Side-chain changes in a minibinder against a Flavobacteriaceae SH3 domain-containing protein

The target is an SH3 domain-containing protein from Flavobacteriaceae, possibly a single domain of it.

Target sequence: MKKHILLIFLLNFGIGMAQTQVPFFEQIAFDFYRTEILPKKPAKNKIRIYKEIQPYKLTETPFWYPRCLEKIEIEEYDNSKHNVSNKTELNLDNIDQKDFKIKKYGKGNYPKLYVSQSLTLSENRILVVLKKVEKWSGIYYYIELDKKGKITNWCQDGYIE

Starting binder sequence: DELEEILELLKDNRDEFIKIIDEYIDDPEKAEEKAAEFVNELMEEAGYTGLRVMIKYEPEDPDDEKIEFAIEILPKDGDDNPSIAYITIKR

Backbone model:
């Protein structure tokens, strides 16, 4: 058997396997928040963060979609309701403890940051929602990725109760 | 990145905002106008001089107990500029 033929097969096999991996979208979005969003607006108090990834709650995302992202067709949104990730835990090993306190789910003082399971909006549009919660207000961070895990867009909307 | 600062500004002035809305409860278009004037003045005093807001008041809730206000934040110049962000305030 010629060495060049074997090497070509092994190289092609490895490349093909890498291209089919499903990115850890929730982790990528959280890491983007802590490295690219948070430093531009440091919190006054450490943010409580939890290992548990939140189950996606359709009722927390309005039916007309986040106002700050590009509108998506209603049919695409309806199809996406069945494409929720099964991820359950974040990796918090690399967080900066000057910025975060790791707590039991929901415990601790404000602000609290929740990371939701990713929602596949369409073939190449994935949404991860982060919610930073204060006592009477909060901010949603809508982070959009492509199917390869590249951040393609993000925005934020606020609320006051 | 101005959203968090504007959010805190509005939080600190929530009661006056609601008071203005309540003064014009029977005239939703006037309530929107006066509330927008109030918020625009707050933002200008705080140094956000390149931004403006528009307010949408939807009093059609049959209960009238839960009225929400959408505050649309826009660039000050240009009628065609898209919104930057929204803030929702519950009464």
């Amino acid at each position: 058997m010629k060495k060049h033929i074997l090497l070509i097969f092994l190289l092609n096999f490895g490349i093909g396997m890498a291209q089919t991996q499903v990115p850890f979208f929730e982790q990528i979005a959280f890491d983007f928040y802590r490295t690219e969003i948070l430093p531009k607006k440091p919190a006054k108090n450490k943010i409580r963060i939890y290992k548990e990834i939140q189950p996606y709650k359709l009722t927390e995302t309005p039916f007309w979609y986040p106002r700050c992202l590009e509108k998506i067709e209603i049919e695409e949104y309806d199809n996406s309701k069945h494409n929720v990730s099964n991820k359950t835990e974040l990796n918090l090993d690399n967080i900066d403890q000057k910025d975060f306190k790791i707590k039991k789910y929901g415990k601790g003082n404000y602000p609290k940051l929740y990371v939701s399971q990713s929602l596949t909006l369409s073939e190449n549009r994935i949404l991860v929602v982060l919610k930073k919660v204060e006592k009477w207000s909060g901010i949603y961070y809508y982070i959009e990725l492509d199917k390869k895990g590249k951040i393609t867009n993000w925005c934020q909307d606020g609320y006051i109760e | 990145d101005e959203l968090e600062e504007i959010l805190e500004l509005l939080k600190d002035n929530r009661d006056e905002f609601i008071k203005i809305i309540d003064e014009y409860i029977d005239d939703p278009e006037k309530a929107e106008e006066k509330a927008a004037e109030f918020v625009n003045e707050l933002m200008e005093e705080a140094g956000y001089t390149g931004l403006r807001v528009m307010i949408k008041y939807e009093p059609e809730d049959p209960d009238d107990e839960k009225i929400e206000f959408a505050i649309e934040i826009l660039p000050k110049d240009g009628d065609d500029n898209p919104s930057i962000a929204y803030i929702t305030i519950k009464r």

All structures and binding outcomes here are computed, not measured.

The first variant, A85->L/T88->W, alters the binder's third strand, where A85 grazes target Q156 and D157 and T88 forms backbone hydrogen bonds with target G158 and I160. Carrying these changes, the modelled complex appears less stable than the starting design, which remains the baseline. W88 keeps those bonds and adds packing on target P62, Y140 and D157 through Y159, while L85 only brushes Q156. The extra contact brings no net benefit, possibly because one of the larger side chains crowds the strand pairing.

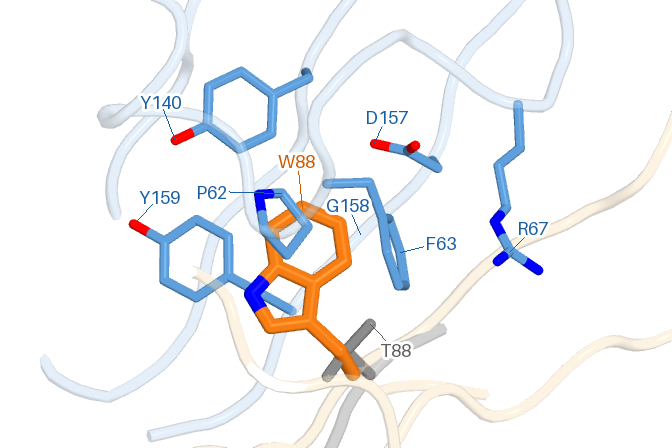
T88->W near target P62, Y140 and Y159, with the old side chain gray, the new one orange and target residues blue. Throughout, dashed lines are the polar contacts of just the one model drawn; the text goes by what most predictions agree on, which may be fewer bonds.

E4->L/R14->E alters the first helix. Binder E4 packs on target K41 and I139 and forms a salt bridge with K132, while binder R14 hydrogen bonds to the backbone of target E161. With these changes, predicted affinity falls sharply, and the baseline stands. No reliable bound arrangement emerges. Leucine cannot form the salt bridge, and E14 would bring negative charge toward the acidic E161, so either change could be responsible.

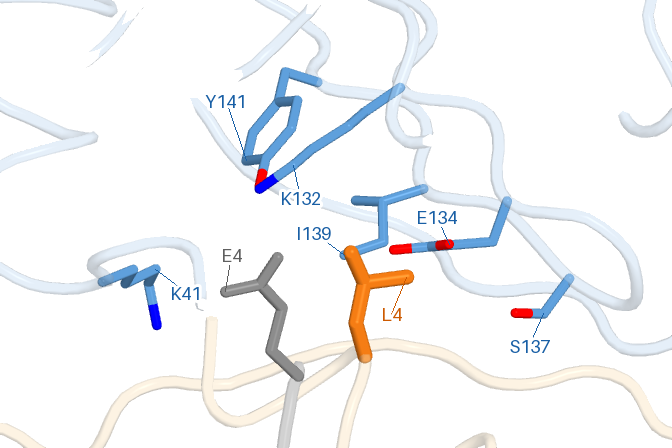
E4->L near target K41, K132 and I139.

In D1->A/L10->V, the binder's N-terminal D1 lightly contacts target K40, K41 and Q156, and L10 in the first helix just reaches target I160. Following these changes, the complex is predicted to be more stable, and the variant becomes the baseline. V10 packs on I160, while A1 only skims Q156. The shorter valine may seat the helix better against I160, although the two contributions are not separated.

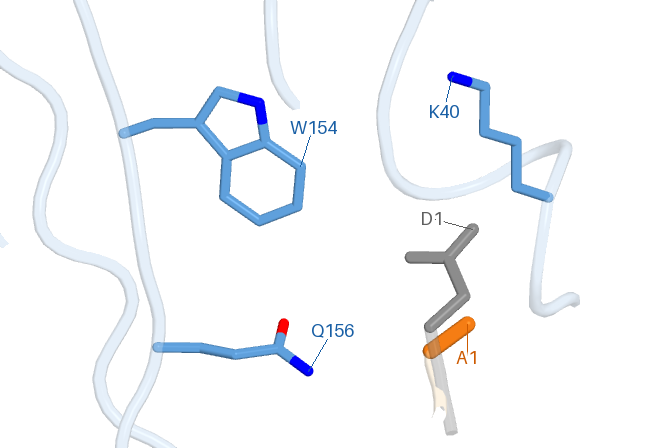
D1->A near target K40, W154 and Q156.

L3->F/Y86->L changes both helix and strand. Binder L3 packs on target Q156 and D157, while Y86 lies against target R67 and hydrogen bonds through its backbone to D157 and G158. Placed in the baseline, the pair shifts predicted binding favorably and is carried forward. F3 extends its packing to target I139 and G158, and binder R14 gains contact with I160. L86 loses R67 but keeps the backbone bonds. Broader nonpolar coverage by the F3 ring is a plausible, unisolated cause.

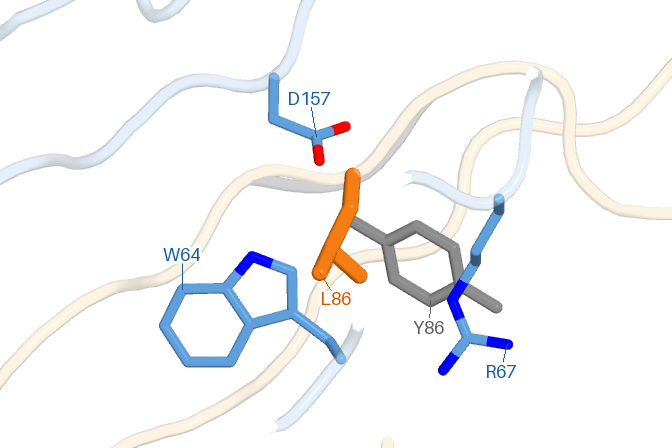
Y86->L near target W64, R67 and D157.

F3->M/E68->K replaces the binder ring covering target I139 and Q156 through G158, along with a second-strand glutamate that has no persistent target contact. Modelling suggests much poorer binding, so neither change is kept. The binder finds no well-defined placement. Flexible methionine may fill the site poorly, or the charge reversal may be costly, but there are no contacts to decide between them.

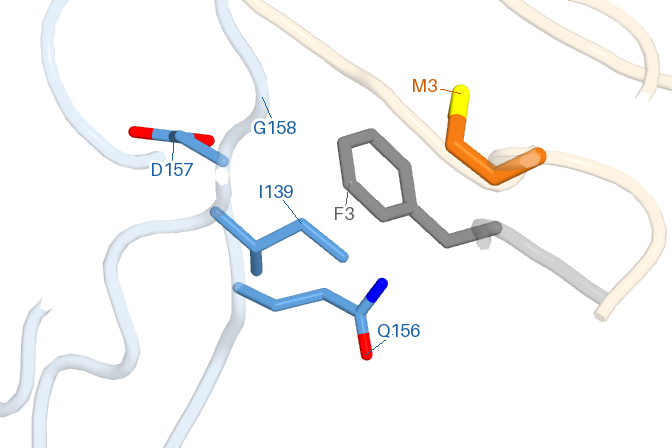
F3->M near target I139, Q156, D157 and G158.

E72->Q/K90->L involves binder E72, a second-strand residue salt-bridged to target R67, and K90, whose backbone pairs with target I160. The computed effect on binding is neutral, and the baseline is retained. The salt bridge disappears, while L90 keeps the backbone bond and packs on target E161. The binder shifts, bringing its A1 onto target P39 and its K11 onto W136, and drawing its E4 away from K41. The bridge may be dispensable, or these gains may offset it.

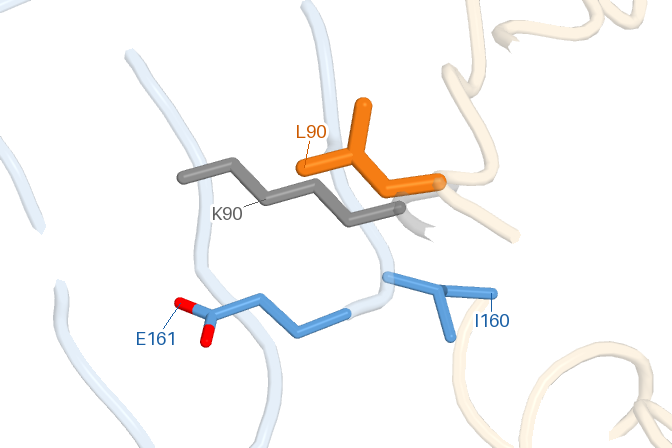
K90->L near target I160 and E161.

A85->I enlarges the third-strand alanine that grazes target Q156 and D157. Carrying this change, the modelled complex appears far less stable than the baseline, and the alanine stays. No dependable binding position is found. Together with the earlier leucine variant, this suggests little room for bulk beside the strand pairing.

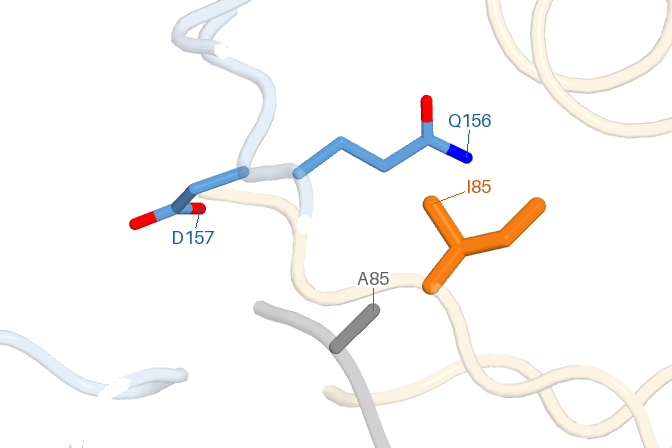
A85->I near target Q156 and D157.

F3->N substitutes a small amide for the binder ring lying on target I139 and Q156 through G158. Affinity will probably decrease greatly, so F3 is retained. N3 packs only on Q156, and binder R14 loses its packing on target I160. This single change implies that position 3 needs a sizable nonpolar side chain to steady the helix.

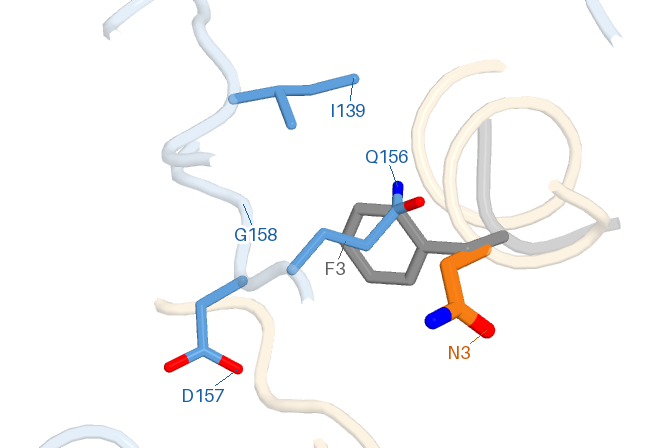
F3->N near target I139, Q156, D157 and G158.

E68->V changes a binder second-strand residue with no lasting target contact. Following this change, the complex is predicted to be about equally stable, and the baseline stands. V68 also stays clear of the target, which probably explains the tolerance. Elsewhere, binder K90 gains packing on target E161, while binder K11 loses its hydrogen bond to S137 and binder I87 its packing on I160.

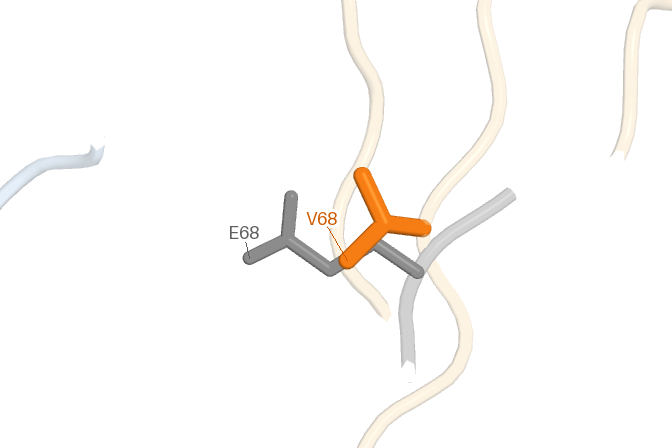
E68->V, with the old binder laid onto the new pose and no target residue close enough to draw.

F3->I/L86->R replaces the binder ring on target I139 and Q156 through G158, and the leucine whose backbone bonds to D157 and G158. Placed in the baseline, the pair leaves predicted binding about where it was and is not adopted. I3 packs only on Q156, and binder R14 loses contact with I160. R86 keeps the backbone bonds and packs on target R67 despite their like charges, and binder I87 gains contact with G158. Isoleucine matches asparagine in contacts yet its variant fares much better, perhaps through its nonpolar character or through compensation along the strand.

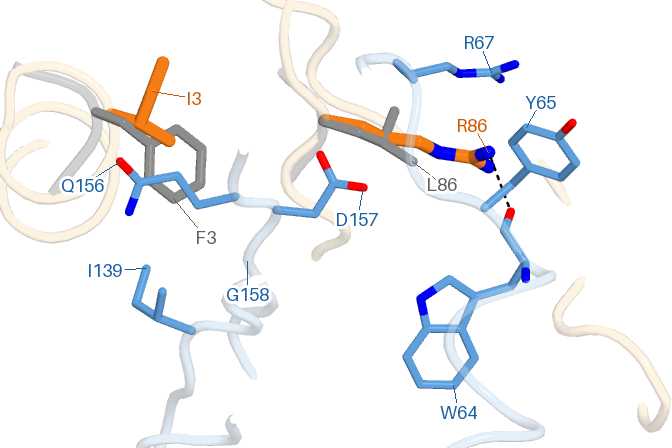
F3->I/L86->R near target R67, I139, Q156 and D157.

F3->E/R14->K alters both ends of the first helix, where binder F3 covers target I139 and Q156 through G158, and R14 packs on I160 and E161 and hydrogen bonds to the E161 backbone. Modelling suggests far weaker binding, and the baseline is unchanged. No credible complex is obtained. E3 would put a charge on a partly nonpolar patch beside the acidic D157, and lysine may not reproduce the arginine's contacts.

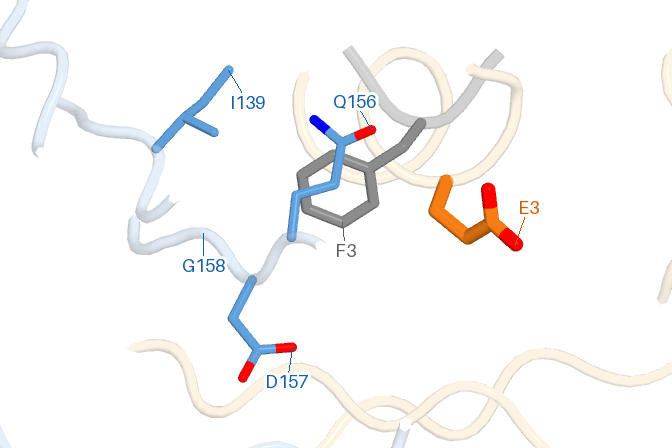
F3->E near target I139 and D157, with the variant laid onto the earlier design's pose.

F3->N/K11->F exchanges the same binder ring together with K11, a first-helix residue that hydrogen bonds to target S137 and packs on I160. The computed effect on binding is strongly unfavorable, and both changes are dropped. The binder has no settled position on the target. F3->N is already damaging alone, so the result says little about F11 except that it does not rescue the loss.

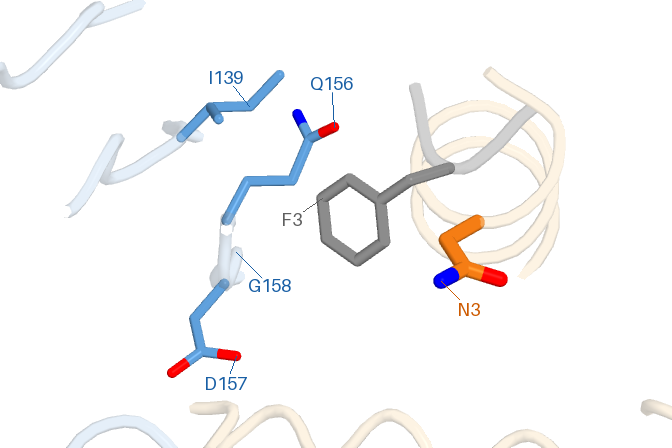
F3->N near target I139 and Q156, with the variant laid onto the earlier design's pose.

L7->F changes a first-helix leucine that packs on target I139, G158 and I160. Carrying this change, the modelled complex appears more stable, and it becomes the baseline. F7 keeps those contacts and adds target S137 and Y159. Binder F3 loses contact with G158, binder E5 its salt bridge to K41, and binder K11 its hydrogen bond to S137. The ring probably fills the space that glycine leaves between the target's isoleucines, outweighing these losses.

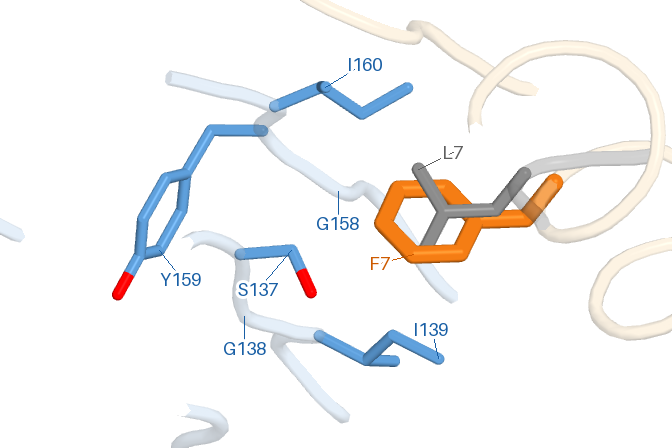
L7->F near target S137, I139, G158, Y159 and I160.

In E8->D/L86->A, binder E8 in the first helix has no regular target contact, and L86 bonds through its backbone to target D157 and G158. Affinity will probably stay about the same, so the baseline is kept. D8 forms a salt bridge with target K41, and A86 retains the backbone bonds and packs on R67. Position 86 seems to act mainly through its backbone, and the new bridge yields no evident net gain.

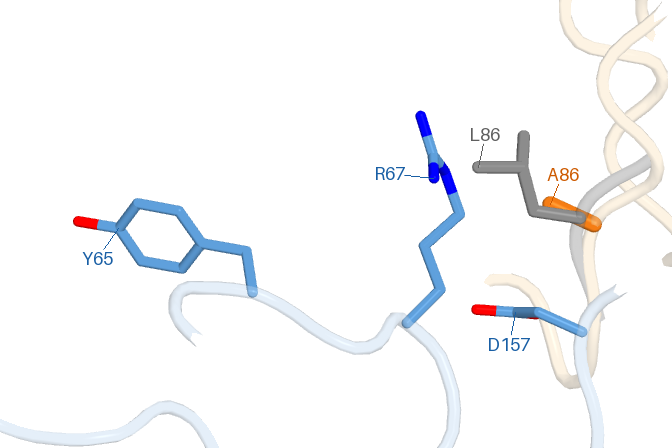
L86->A near target Y65, R67 and D157.

A85->I, applied to the baseline containing F7, replaces the binder alanine that brushes target Q156 and D157. Following this change, the complex is predicted to be much less stable, and A85 is retained. I85 makes no sustained target contact, and although binder I84 gains packing on target R67, L86 loses its backbone hydrogen bond to D157. This supports the inference that bulk here disturbs the strand pairing.

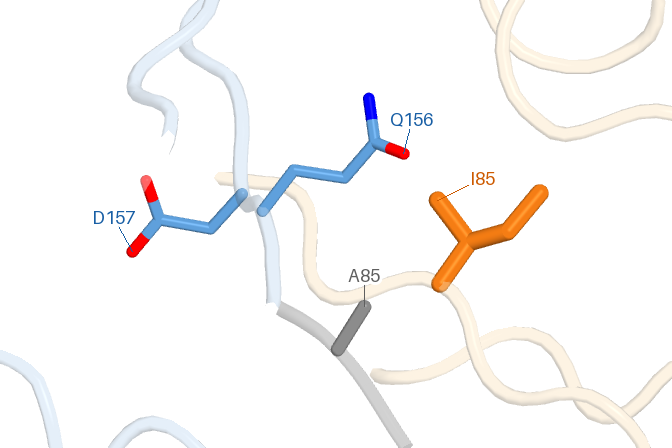
A85->I near target Q156 and D157.

E58->D/D80->K changes binder loop residues that make no consistent contact with the target. Placed in the baseline, the pair shifts predicted binding unfavorably and is discarded. Neither new residue engages the target, so the contacts do not explain the decline.

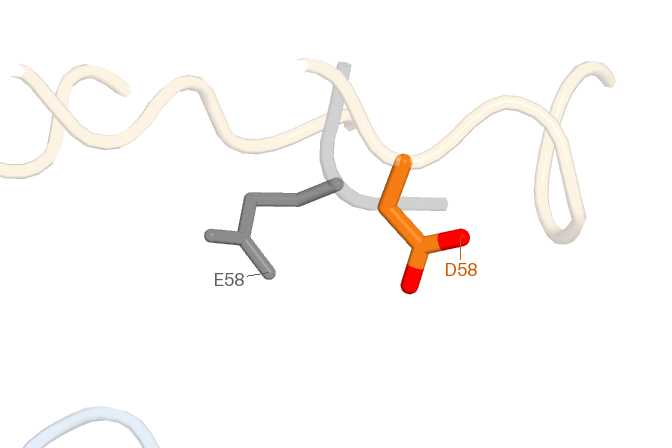
E58->D, with no target residue close enough to draw.

The best design carries D1->A/L3->F/L7->F/L10->V/Y86->L. It has a confidently modelled interface and is predicted to bind far better than the starting design.

Final binder sequence: AEFEEIFELVKDNRDEFIKIIDEYIDDPEKAEEKAAEFVNELMEEAGYTGLRVMIKYEPEDPDDEKIEFAIEILPKDGDDNPSIALITIKR

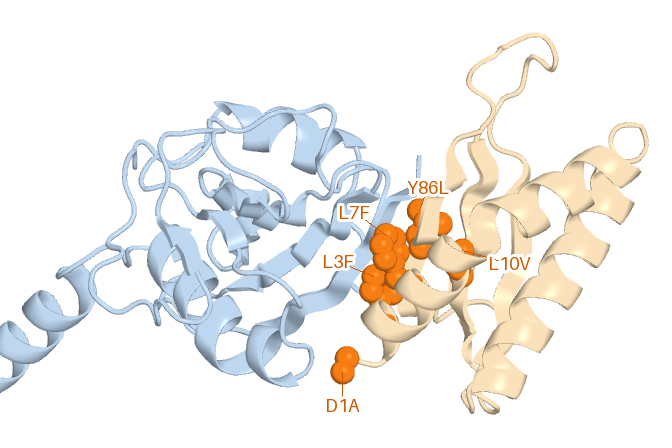
The whole final complex, with the target pale blue, the binder pale orange and side chains that differ from the start as orange spheres.

The predictions favor a binder that pairs a strand with target D157 through I160 and lays a nonpolar helix face over I139, G158 and I160. On the helix, they favor phenylalanine at position 7 and a sizable nonpolar residue at position 3, where phenylalanine is retained and isoleucine is tolerated alongside R86, although methionine fares badly alongside K68. Binder V10, K11, R14, I87 and I89 surround target I160. Binder E4, bridging to target K132, and R14, bonding to the E161 backbone, appear worth keeping, though neither is changed alone.

On the strand, binder positions 86, 88 and 90 supply backbone hydrogen bonds, with varied side chains tolerated at 86 and leucine tolerated at 90. Position 85 is best left small. The predictions argue against bulk there, against polar or acidic residues at position 3, and against assuming that an added contact or salt bridge will strengthen binding.